Designing a minibinder for a cyclic nucleotide-binding domain-containing protein from Alphaproteobacteria

Target sequence: MILIMSDDHRHLFSLPVSIRRQMLAGEPLFCAGDAVTHMALVQEGCVHLLRRTVAGATVMLQMAQAGHVVAEASLYSASYHCGAEAACPTVVSLLPVTVFRQALRDSPALAESWSKHLARSVQTARMRAEIRTLRTVAERLDAWLGEGHVLPDKGRQQDVAAELGVSREALYRELARRRPR

Starting binder sequence: MTDFERQVKEAGARLVLIYREQGMKDEDIFKKATDHFKFAGASPEYAEETIRAILSLSPDEINYLLELLSQ

Predicted starting complex, target first:
């Protein structure tokens, strides 16, 4: 039995059994079809969950930044439905899924923390869907900013375009329109 | 000893204790624990050698190893 001193499920990734992995930009964490054996928490950097469509386009399903668990919906799945790769130099903490599950069984407070996290993820996914019903880039960007997001540095702005479901060029055009002269 | 090597030994020792307490056979512990470190980027040879050495120890010996590593 693992003794847990905190109600926050993220502290499970500070257990001595967890191990850190340094990742280069573009390095895969897992591929679609791989068995789900680990939970991963982003400590530094960013991990993208990606799926390729039948037409060959890449769709971003999640941007997991520091403090977030990668592919959290996969906890009870046998295999991943998408791939994951580092978007930039990244550090993740890795914990075996069996240890994570046992900790949740042993602590209702940790299970509650995890349930709240999943509920927030559902709310985020619904908001993204609502933003994509809006017609214009300006409307989508306003809604996205209204959710409390902050525009990243220039090298990460294509991630925002992917989030909004618009081309990078369309986003840049809208950002340029908003600049003071 | 590198920080990564120390991390593998400490995490490996704790994983072996956890999995034995759950009733897992040593054969299955070997596979799960080595896969953990391979997934984290350890060489297969180092992961397998380290976990095999830990599995040769009794629970009391593993706890003593963990005390030594904390110094």
């Amino acid at each position: 039995m693992i003794l847990i001193m905190s109600d926050d499920h993220r502290h499970l990734f500070s257990l001595p059994v967890s191990i850190r992995r340094q990742m280069l930009a573009g390095e895969p964490l897992f591929c679609a079809g791989d068995a789900v054996t680990h939970m991963a928490l982003v400590q530094e950097g960013c991990v993208h969950l990606l799926r390729r469509t039948v037409a060959g386009a890449t769709v971003m399903l999640q941007m997991a930044q520091a403090g977030h668990v990668v592919a959290e919906a996969s906890l009870y799945s046998a295999s991943y439905h998408c791939g994951a790769e580092a978007a930039c130099p990244t550090v993740v903490s890795l914990l075996p899924v069996t240890v994570f599950r046992q900790a949740l069984r042993d602590s209702p407070a940790l299970a509650e923390s995890w349930s709240k996290h999943l509920a927030r993820s559902v709310q985020t996914a619904r908001m993204r869907a609502e933003i994509r019903t809006l017609r214009t880039v300006a409307e989508r960007l306003d809604a996205w900013l209204g959710e409390g997001h902050v525009l990243p540095d220039k090298g990460r702005q294509q991630d925002v375009a992917a989030e909004l479901g618009v081309s990078r060029e369309a986003l840049y055009r809208e950002l340029a329109r908003r600049r003071p002269r | 000893m590198t920080d990564f090597e120390r991390q593998v030994k400490e995490a490996g020792a704790r994983l072996v204790l956890i999995y034995r307490e759950q009733g897992m056979k040593d054969e299955d512990i070997f596979k799960k624990a080595t896969d953990h470190f391979k997934f984290a980027g350890a060489s297969p040879e180092y992961a397998e050698e380290t976990i095999r050495a830990i599995l040769s120890l009794s629970p009391d010996e593993i706890n003593y190893l963990l005390e030594l590593l904390s110094q």

All structures here are computed, and the effects on binding are predictions drawn from them that no experiment has tested.

What does Gln22→Met do in the binder's first helix?

Result: The design is predicted to bind far more tightly and becomes the baseline. Gln22 only grazes the target's Gln102, whereas methionine rests against it, probably helped by its flexible, nonpolar chain. The binder also gains contacts from Glu10 to target Pro16 and from Tyr19 to target Val99, although its Gln7 loses a hydrogen bond to the target's Arg20 backbone.

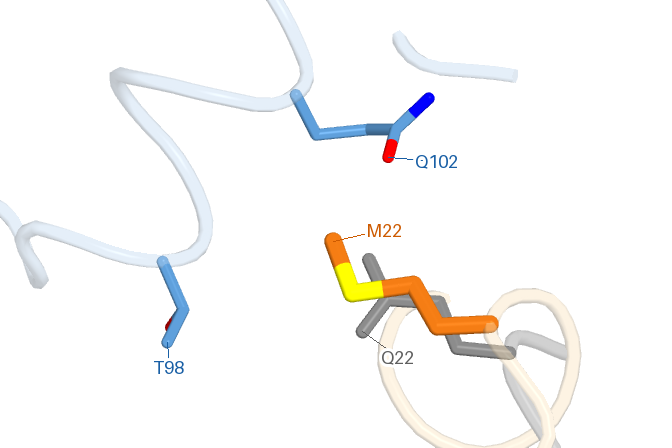
Gln22→Met near target Thr98 and Gln102, with the old side chain gray, the new one orange and target residues blue. In every panel, a dashed line is a polar contact in that particular model; only those that persist from model to model count as bonds in the text.

How does Asp35→His fare in the second helix?

Result: It ranks far worse and is dropped. Asp35 makes only glancing contact with the target's His38, yet with histidine here the binder cannot be placed reliably. So slight an original contact does not explain the loss.

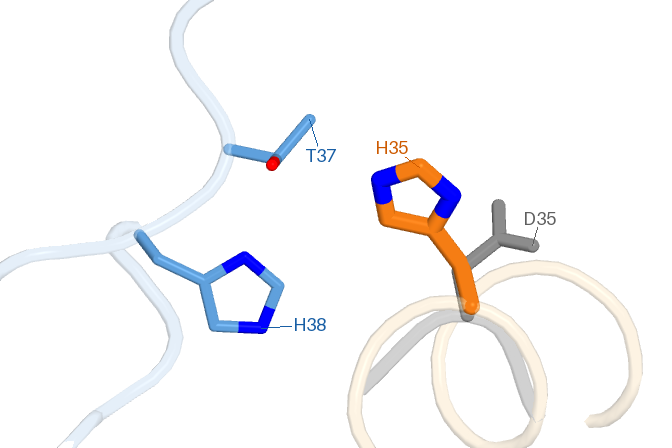
Asp35→His overlaid on the earlier pose, beside target Thr37 and His38.

What about Arg14→Phe + Asp35→Leu?

Result: The ranking is essentially unchanged, and the baseline stays. Phe14 keeps arginine's contact with target Pro16 and extends to Val17, while Leu35 trades a brush with target His38 for contact with Thr37. The binder's Met22 reaches the target's Thr98, but Tyr19 loses its hydrogen bond to that residue. The gains and losses may offset each other.

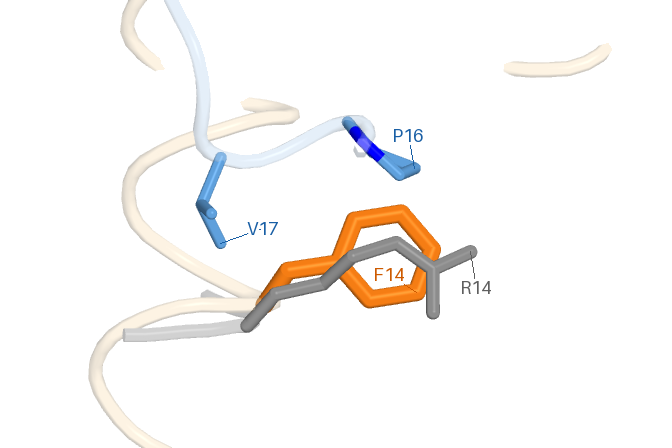
Arg14→Phe beside target Pro16 and Val17.

What happens with Phe4→Gln + Ala40→Ser?

Result: This is expected to be a much weaker binder and is discarded. Both original side chains lie against the target's Ile19, on a strand. Afterward the binder sits differently, with Gln4 lacking lasting contact and Ser40 skimming target Ala35 and Thr37. Polar groups probably suit Ile19 poorly, though neither change is tested alone.

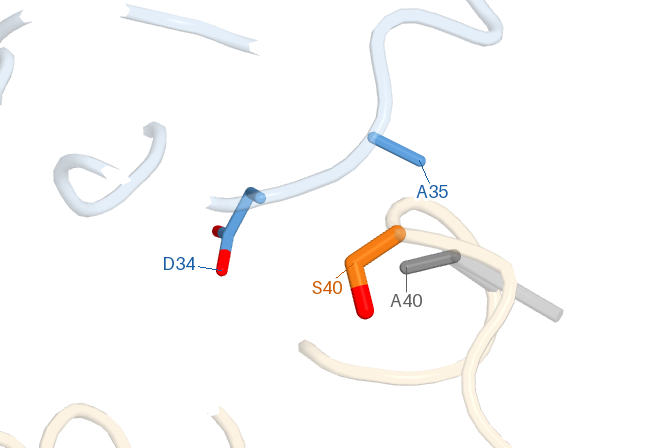
Ala40→Ser near target Asp34 and Ala35, with the old binder overlaid on the new pose.

How does the second helix respond to Phe39→Leu?

Result: The design ranks far worse, so Phe39 stays. Its ring lies against the target's Leu29, His38 and Leu94, while its backbone hydrogen-bonds to target Arg21. With leucine, no dependable binding arrangement emerges. Nonpolar character alone seems insufficient here, and the broad, flat ring may be needed to span these residues.

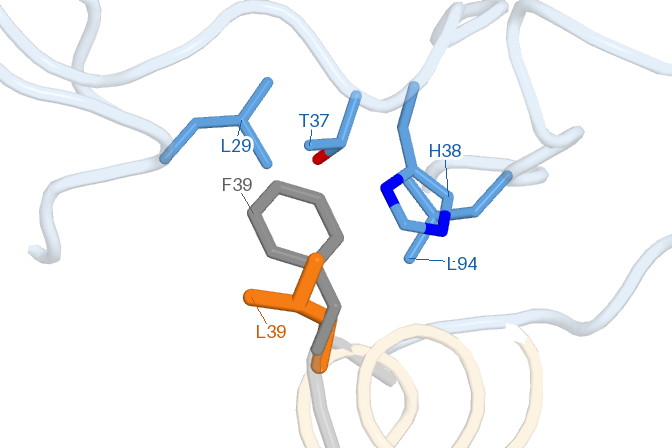
Phe39→Leu overlaid on the earlier pose, among target Leu29, Thr37, His38 and Leu94.

What follows from Ile18→Leu in the first helix?

Result: Predicted binding is about the same, and the change is left behind. Leucine retains isoleucine's contact with the target's Ile2 and adds Val99, while the binder's Glu10 loses touch with target Pro16. These similarly sized nonpolar residues appear interchangeable here.

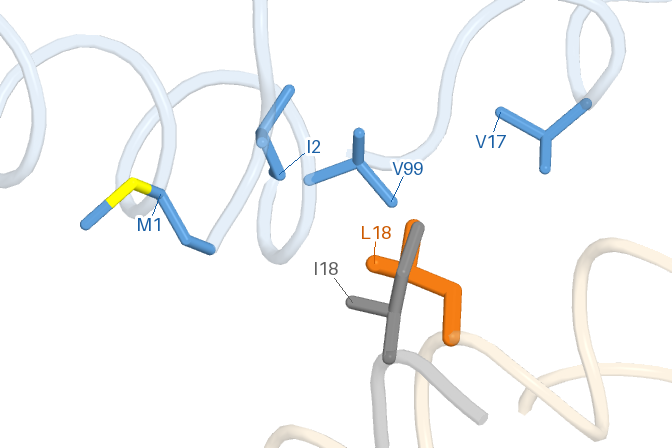
Ile18→Leu with target Met1, Ile2, Val17 and Val99.

Where does the step Val8→Tyr + Met22→Asn lead?

Result: The pair is expected to make a stronger binder and becomes the baseline. Val8 hardly reaches the target's Ile19, but the larger tyrosine settles against it. Asn22 replaces methionine's nonpolar contact with a hydrogen bond to target Gln102, a natural pairing of amides.

Elsewhere on the binder, Gln7 regains its bond to the target's Arg20 backbone, and Ala11 and Leu15 reach target Ile19 and Pro96, respectively. In exchange, Phe4 leaves target Ile19, Ile18 leaves Ile2 and Tyr19 leaves Val99. Neither change can take sole credit.

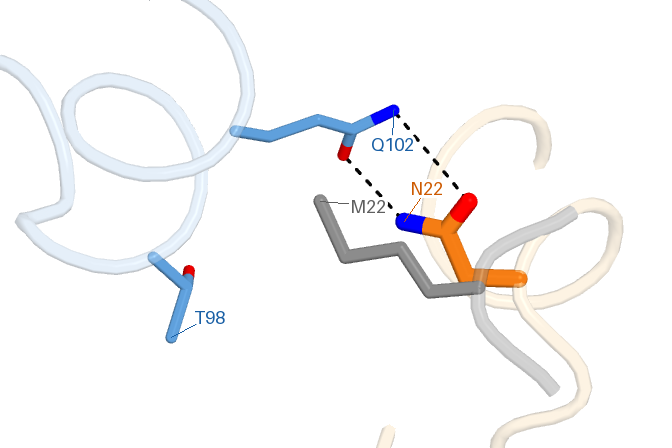
Met22→Asn beside target Thr98 and Gln102.

What comes of Tyr8→Val + His36→Tyr?

Result: This combination ranks far worse and is set aside, with the binder's placement now uncertain. It removes Tyr8 from the target's Ile19 and replaces a central residue. The binder's His36 hydrogen-bonds to target His38 and the Val17 backbone while nestling among Ile19, His38, Leu94 and Pro96. This step cannot separate the two effects.

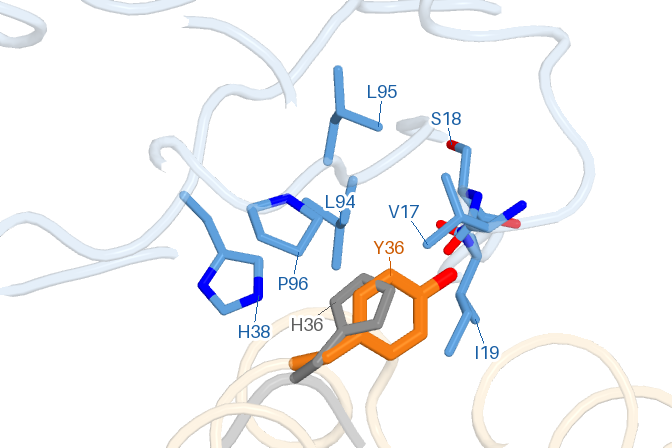
His36→Tyr overlaid on the earlier pose, near target Val17, Ile19, His38, Leu94 and Pro96.

What is the effect of Arg14→Ser?

Result: The design is predicted to bind more tightly and is the new baseline. Arg14 by now only brushes the target's Pro16, whereas serine sits against both Pro16 and Val17. The binder's Gln7 also gains contact with target Arg20 beyond its hydrogen bond. A short side chain may let the helix settle against this loop, though the earlier tolerance of phenylalanine suggests that smallness is not required.

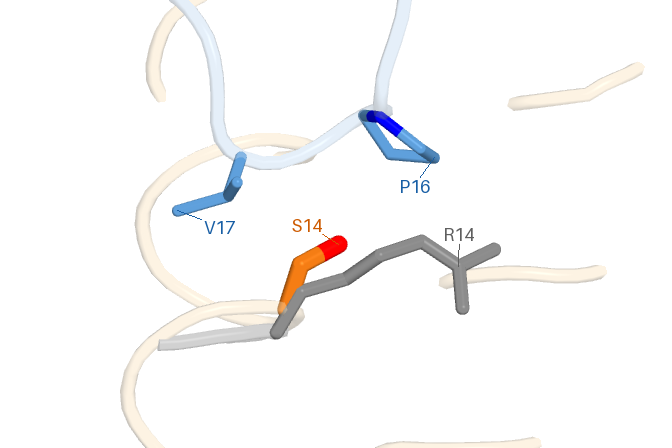
Arg14→Ser beside target Pro16 and Val17.

How do Glu10→Arg + His36→Phe work out?

Result: A much weaker binder is expected, and the baseline holds. No trustworthy placement is found for the variant. Arginine reverses the charge of a binder residue touching target Pro16, and phenylalanine keeps a ring at position 36 but cannot form histidine's side-chain hydrogen bonds. Either change could be responsible.

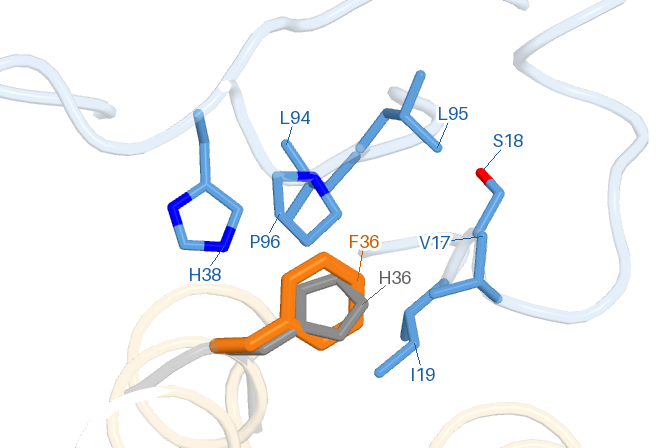
His36→Phe overlaid on the earlier pose, near target Val17, Ile19, His38, Leu94 and Pro96.

What does Ala11→Trp bring to the first helix?

Result: It ranks far worse and is rejected. Alanine fits against the target's Val17 and Ile19. Tryptophan keeps both, adds Ser18 and Pro96, and hydrogen-bonds to the Val17 backbone. Meanwhile the binder's Ile18 reaches target Val17, but Leu15 loses it, and Gln7 loses both its bond and its packing with target Arg20. The bulky ring probably wins its contacts by displacing its neighbors.

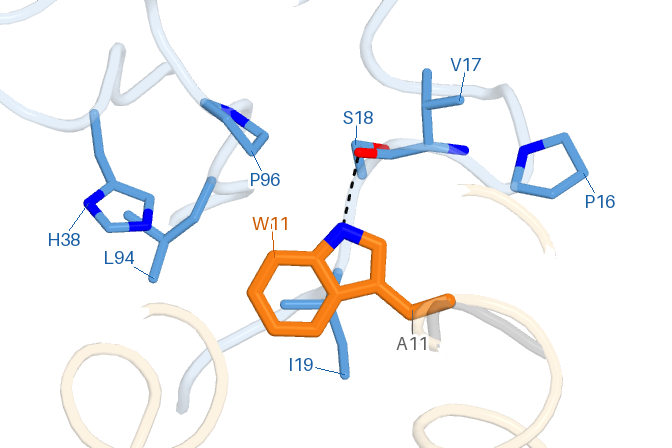
Ala11→Trp among target Pro16, Val17, Ser18, Ile19 and Pro96.

And the binder's Tyr19→Ala?

Result: Predicted binding hardly moves, and tyrosine is retained. Its contact and hydrogen bond with the target's Thr98 vanish, and alanine finds no steady partner. The binder also loses Leu15's contact with target Pro96 and the hydrogen bonds from Glu21 to the target's Met1 backbone and from Asn22 to target Gln102. Its Lys32 now bonds to Thr98, which may partly compensate.

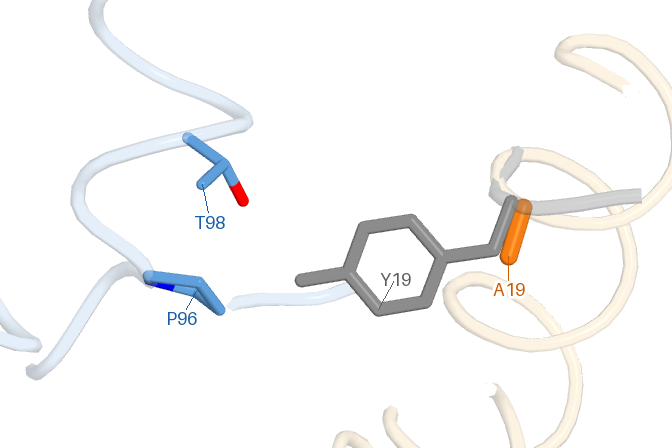
Tyr19→Ala near target Pro96 and Thr98.

What happens under Tyr8→Ile + His36→Ile?

Result: The design is predicted to bind much more weakly and is not kept. The binder moves to another surface, with Ile8 on target Val122 and Ile36 on target Ser115 and Lys116. Losing both rings around target Ile19, along with histidine's hydrogen bonds, plausibly undermines the original site.

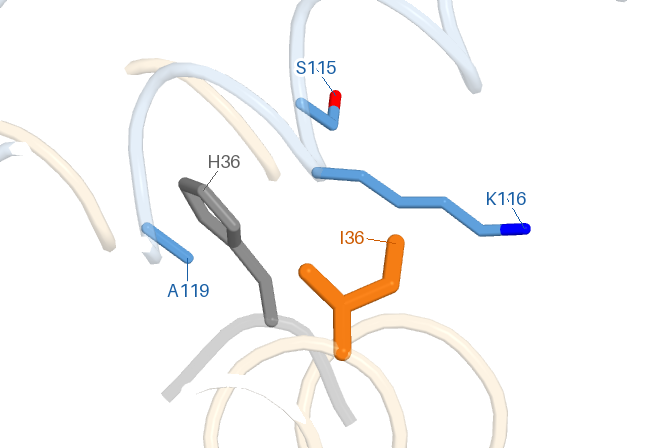
His36→Ile near target Ser115, Lys116 and Ala119, with the old binder overlaid on the new pose.

How does Tyr8→Val + Ser14→Arg compare?

Result: It ranks far worse, leaving the baseline in place. The binder changes position: residue 8 gives up target Ile19 without finding a lasting partner, and residue 14 leaves target Pro16 and Val17 for a hydrogen bond to the Gly26 backbone and a salt bridge with Glu85. Serine alone has already outranked arginine, but the size of this loss suggests that Tyr8 matters too.

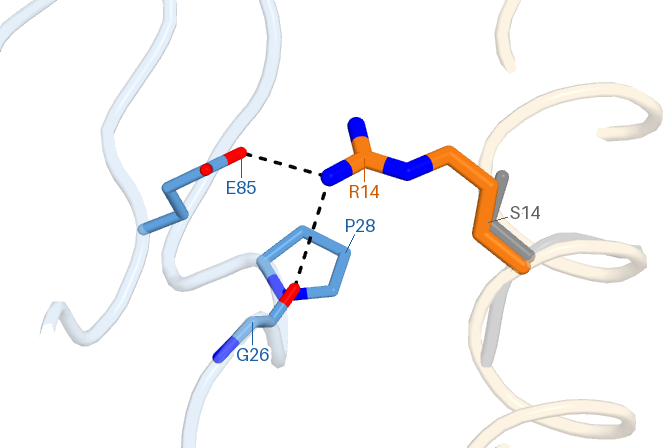
Ser14→Arg near target Gly26, Pro28 and Glu85, with the old binder overlaid on the new pose.

What do His36→Tyr + Ser56→Thr do?

Result: The design ranks about level with the baseline and is not adopted. Tyr36 keeps histidine's packing partners, adds target Leu95, and hydrogen-bonds to the target backbone at Val17, Ile19 and Leu94, though no longer to His38. Position 56, in the third helix, has no steady target contact before or after. The binder's Ile18 gains target Val17, while Tyr19 stops resting on target Thr98. Since tyrosine can fit here, its earlier poor showing probably owes much to the accompanying loss of Tyr8.

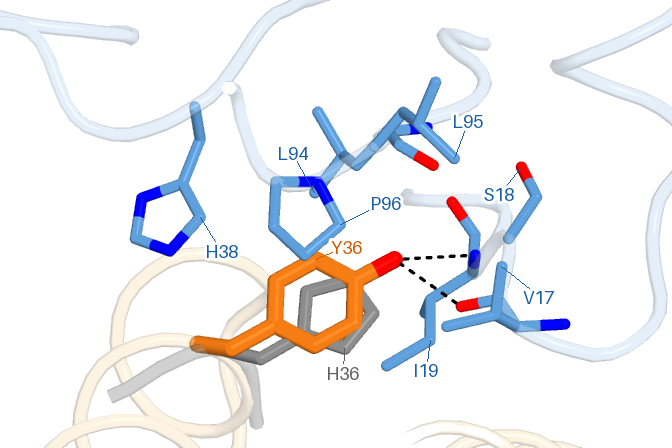
His36→Tyr among target Val17, Ile19, His38, Leu94, Leu95 and Pro96.

What is the outcome of Ile18→Leu + Asn22→Asp?

Result: Binding is expected to be much the same, so neither change is carried forward. Ile18 lightly touches target Val17, Val99 and Gln102, while leucine lies against Ile2 and Val99. Asp22 gives up the hydrogen bond to target Gln102 and only grazes Met1. The binder's Tyr19 and His36 also lose packing against target Thr98 and His38, respectively. The bond to Gln102 appears dispensable, unless leucine makes up for it.

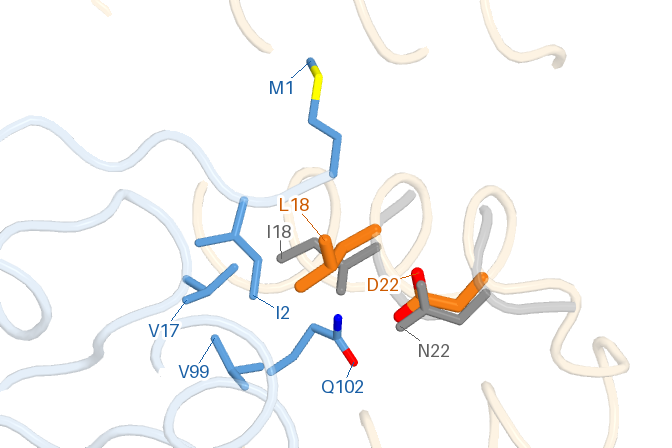
Ile18→Leu + Asn22→Asp with target Met1, Ile2, Val17, Val99 and Gln102.

The best design overall carries Val8→Tyr + Arg14→Ser + Gln22→Asn. It ranks far better than the start, and its interface is modeled with confidence.

Final binder sequence: MTDFERQYKEAGASLVLIYRENGMKDEDIFKKATDHFKFAGASPEYAEETIRAILSLSPDEINYLLELLSQ

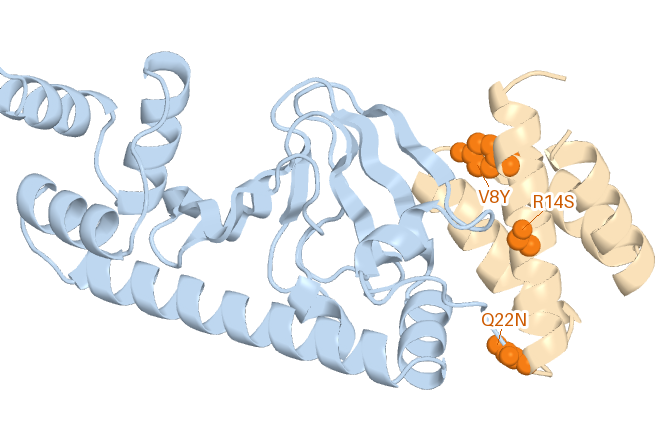
The final complex, with the target pale blue, the binder pale orange and side chains that differ from the start shown as orange spheres.

The predictions favor a binder whose first two helices cover the target's Pro16, Val17 and Ile19 and the neighboring His38, Leu94 and Pro96. Around target Ile19, they favor nonpolar surface from the binder's Tyr8, Phe37 and Ala40, with a small residue at 11 and Gln7 bonding to the target's Arg20 backbone. Binder position 39 prefers phenylalanine to leucine. Position 36 appears to want a ring that can hydrogen-bond, either histidine or tyrosine, and serine suits position 14.

The edge near target Thr98 and Gln102 is more forgiving, accepting leucine at binder position 18 or alanine at 19. At 22, methionine outranks glutamine, and asparagine works alongside Tyr8. The predictions argue against tryptophan at 11, histidine at 35, polar replacements at 4 and 40 together, and combinations that remove Tyr8. Extra contacts offer no predicted benefit when they come at the expense of this central fit.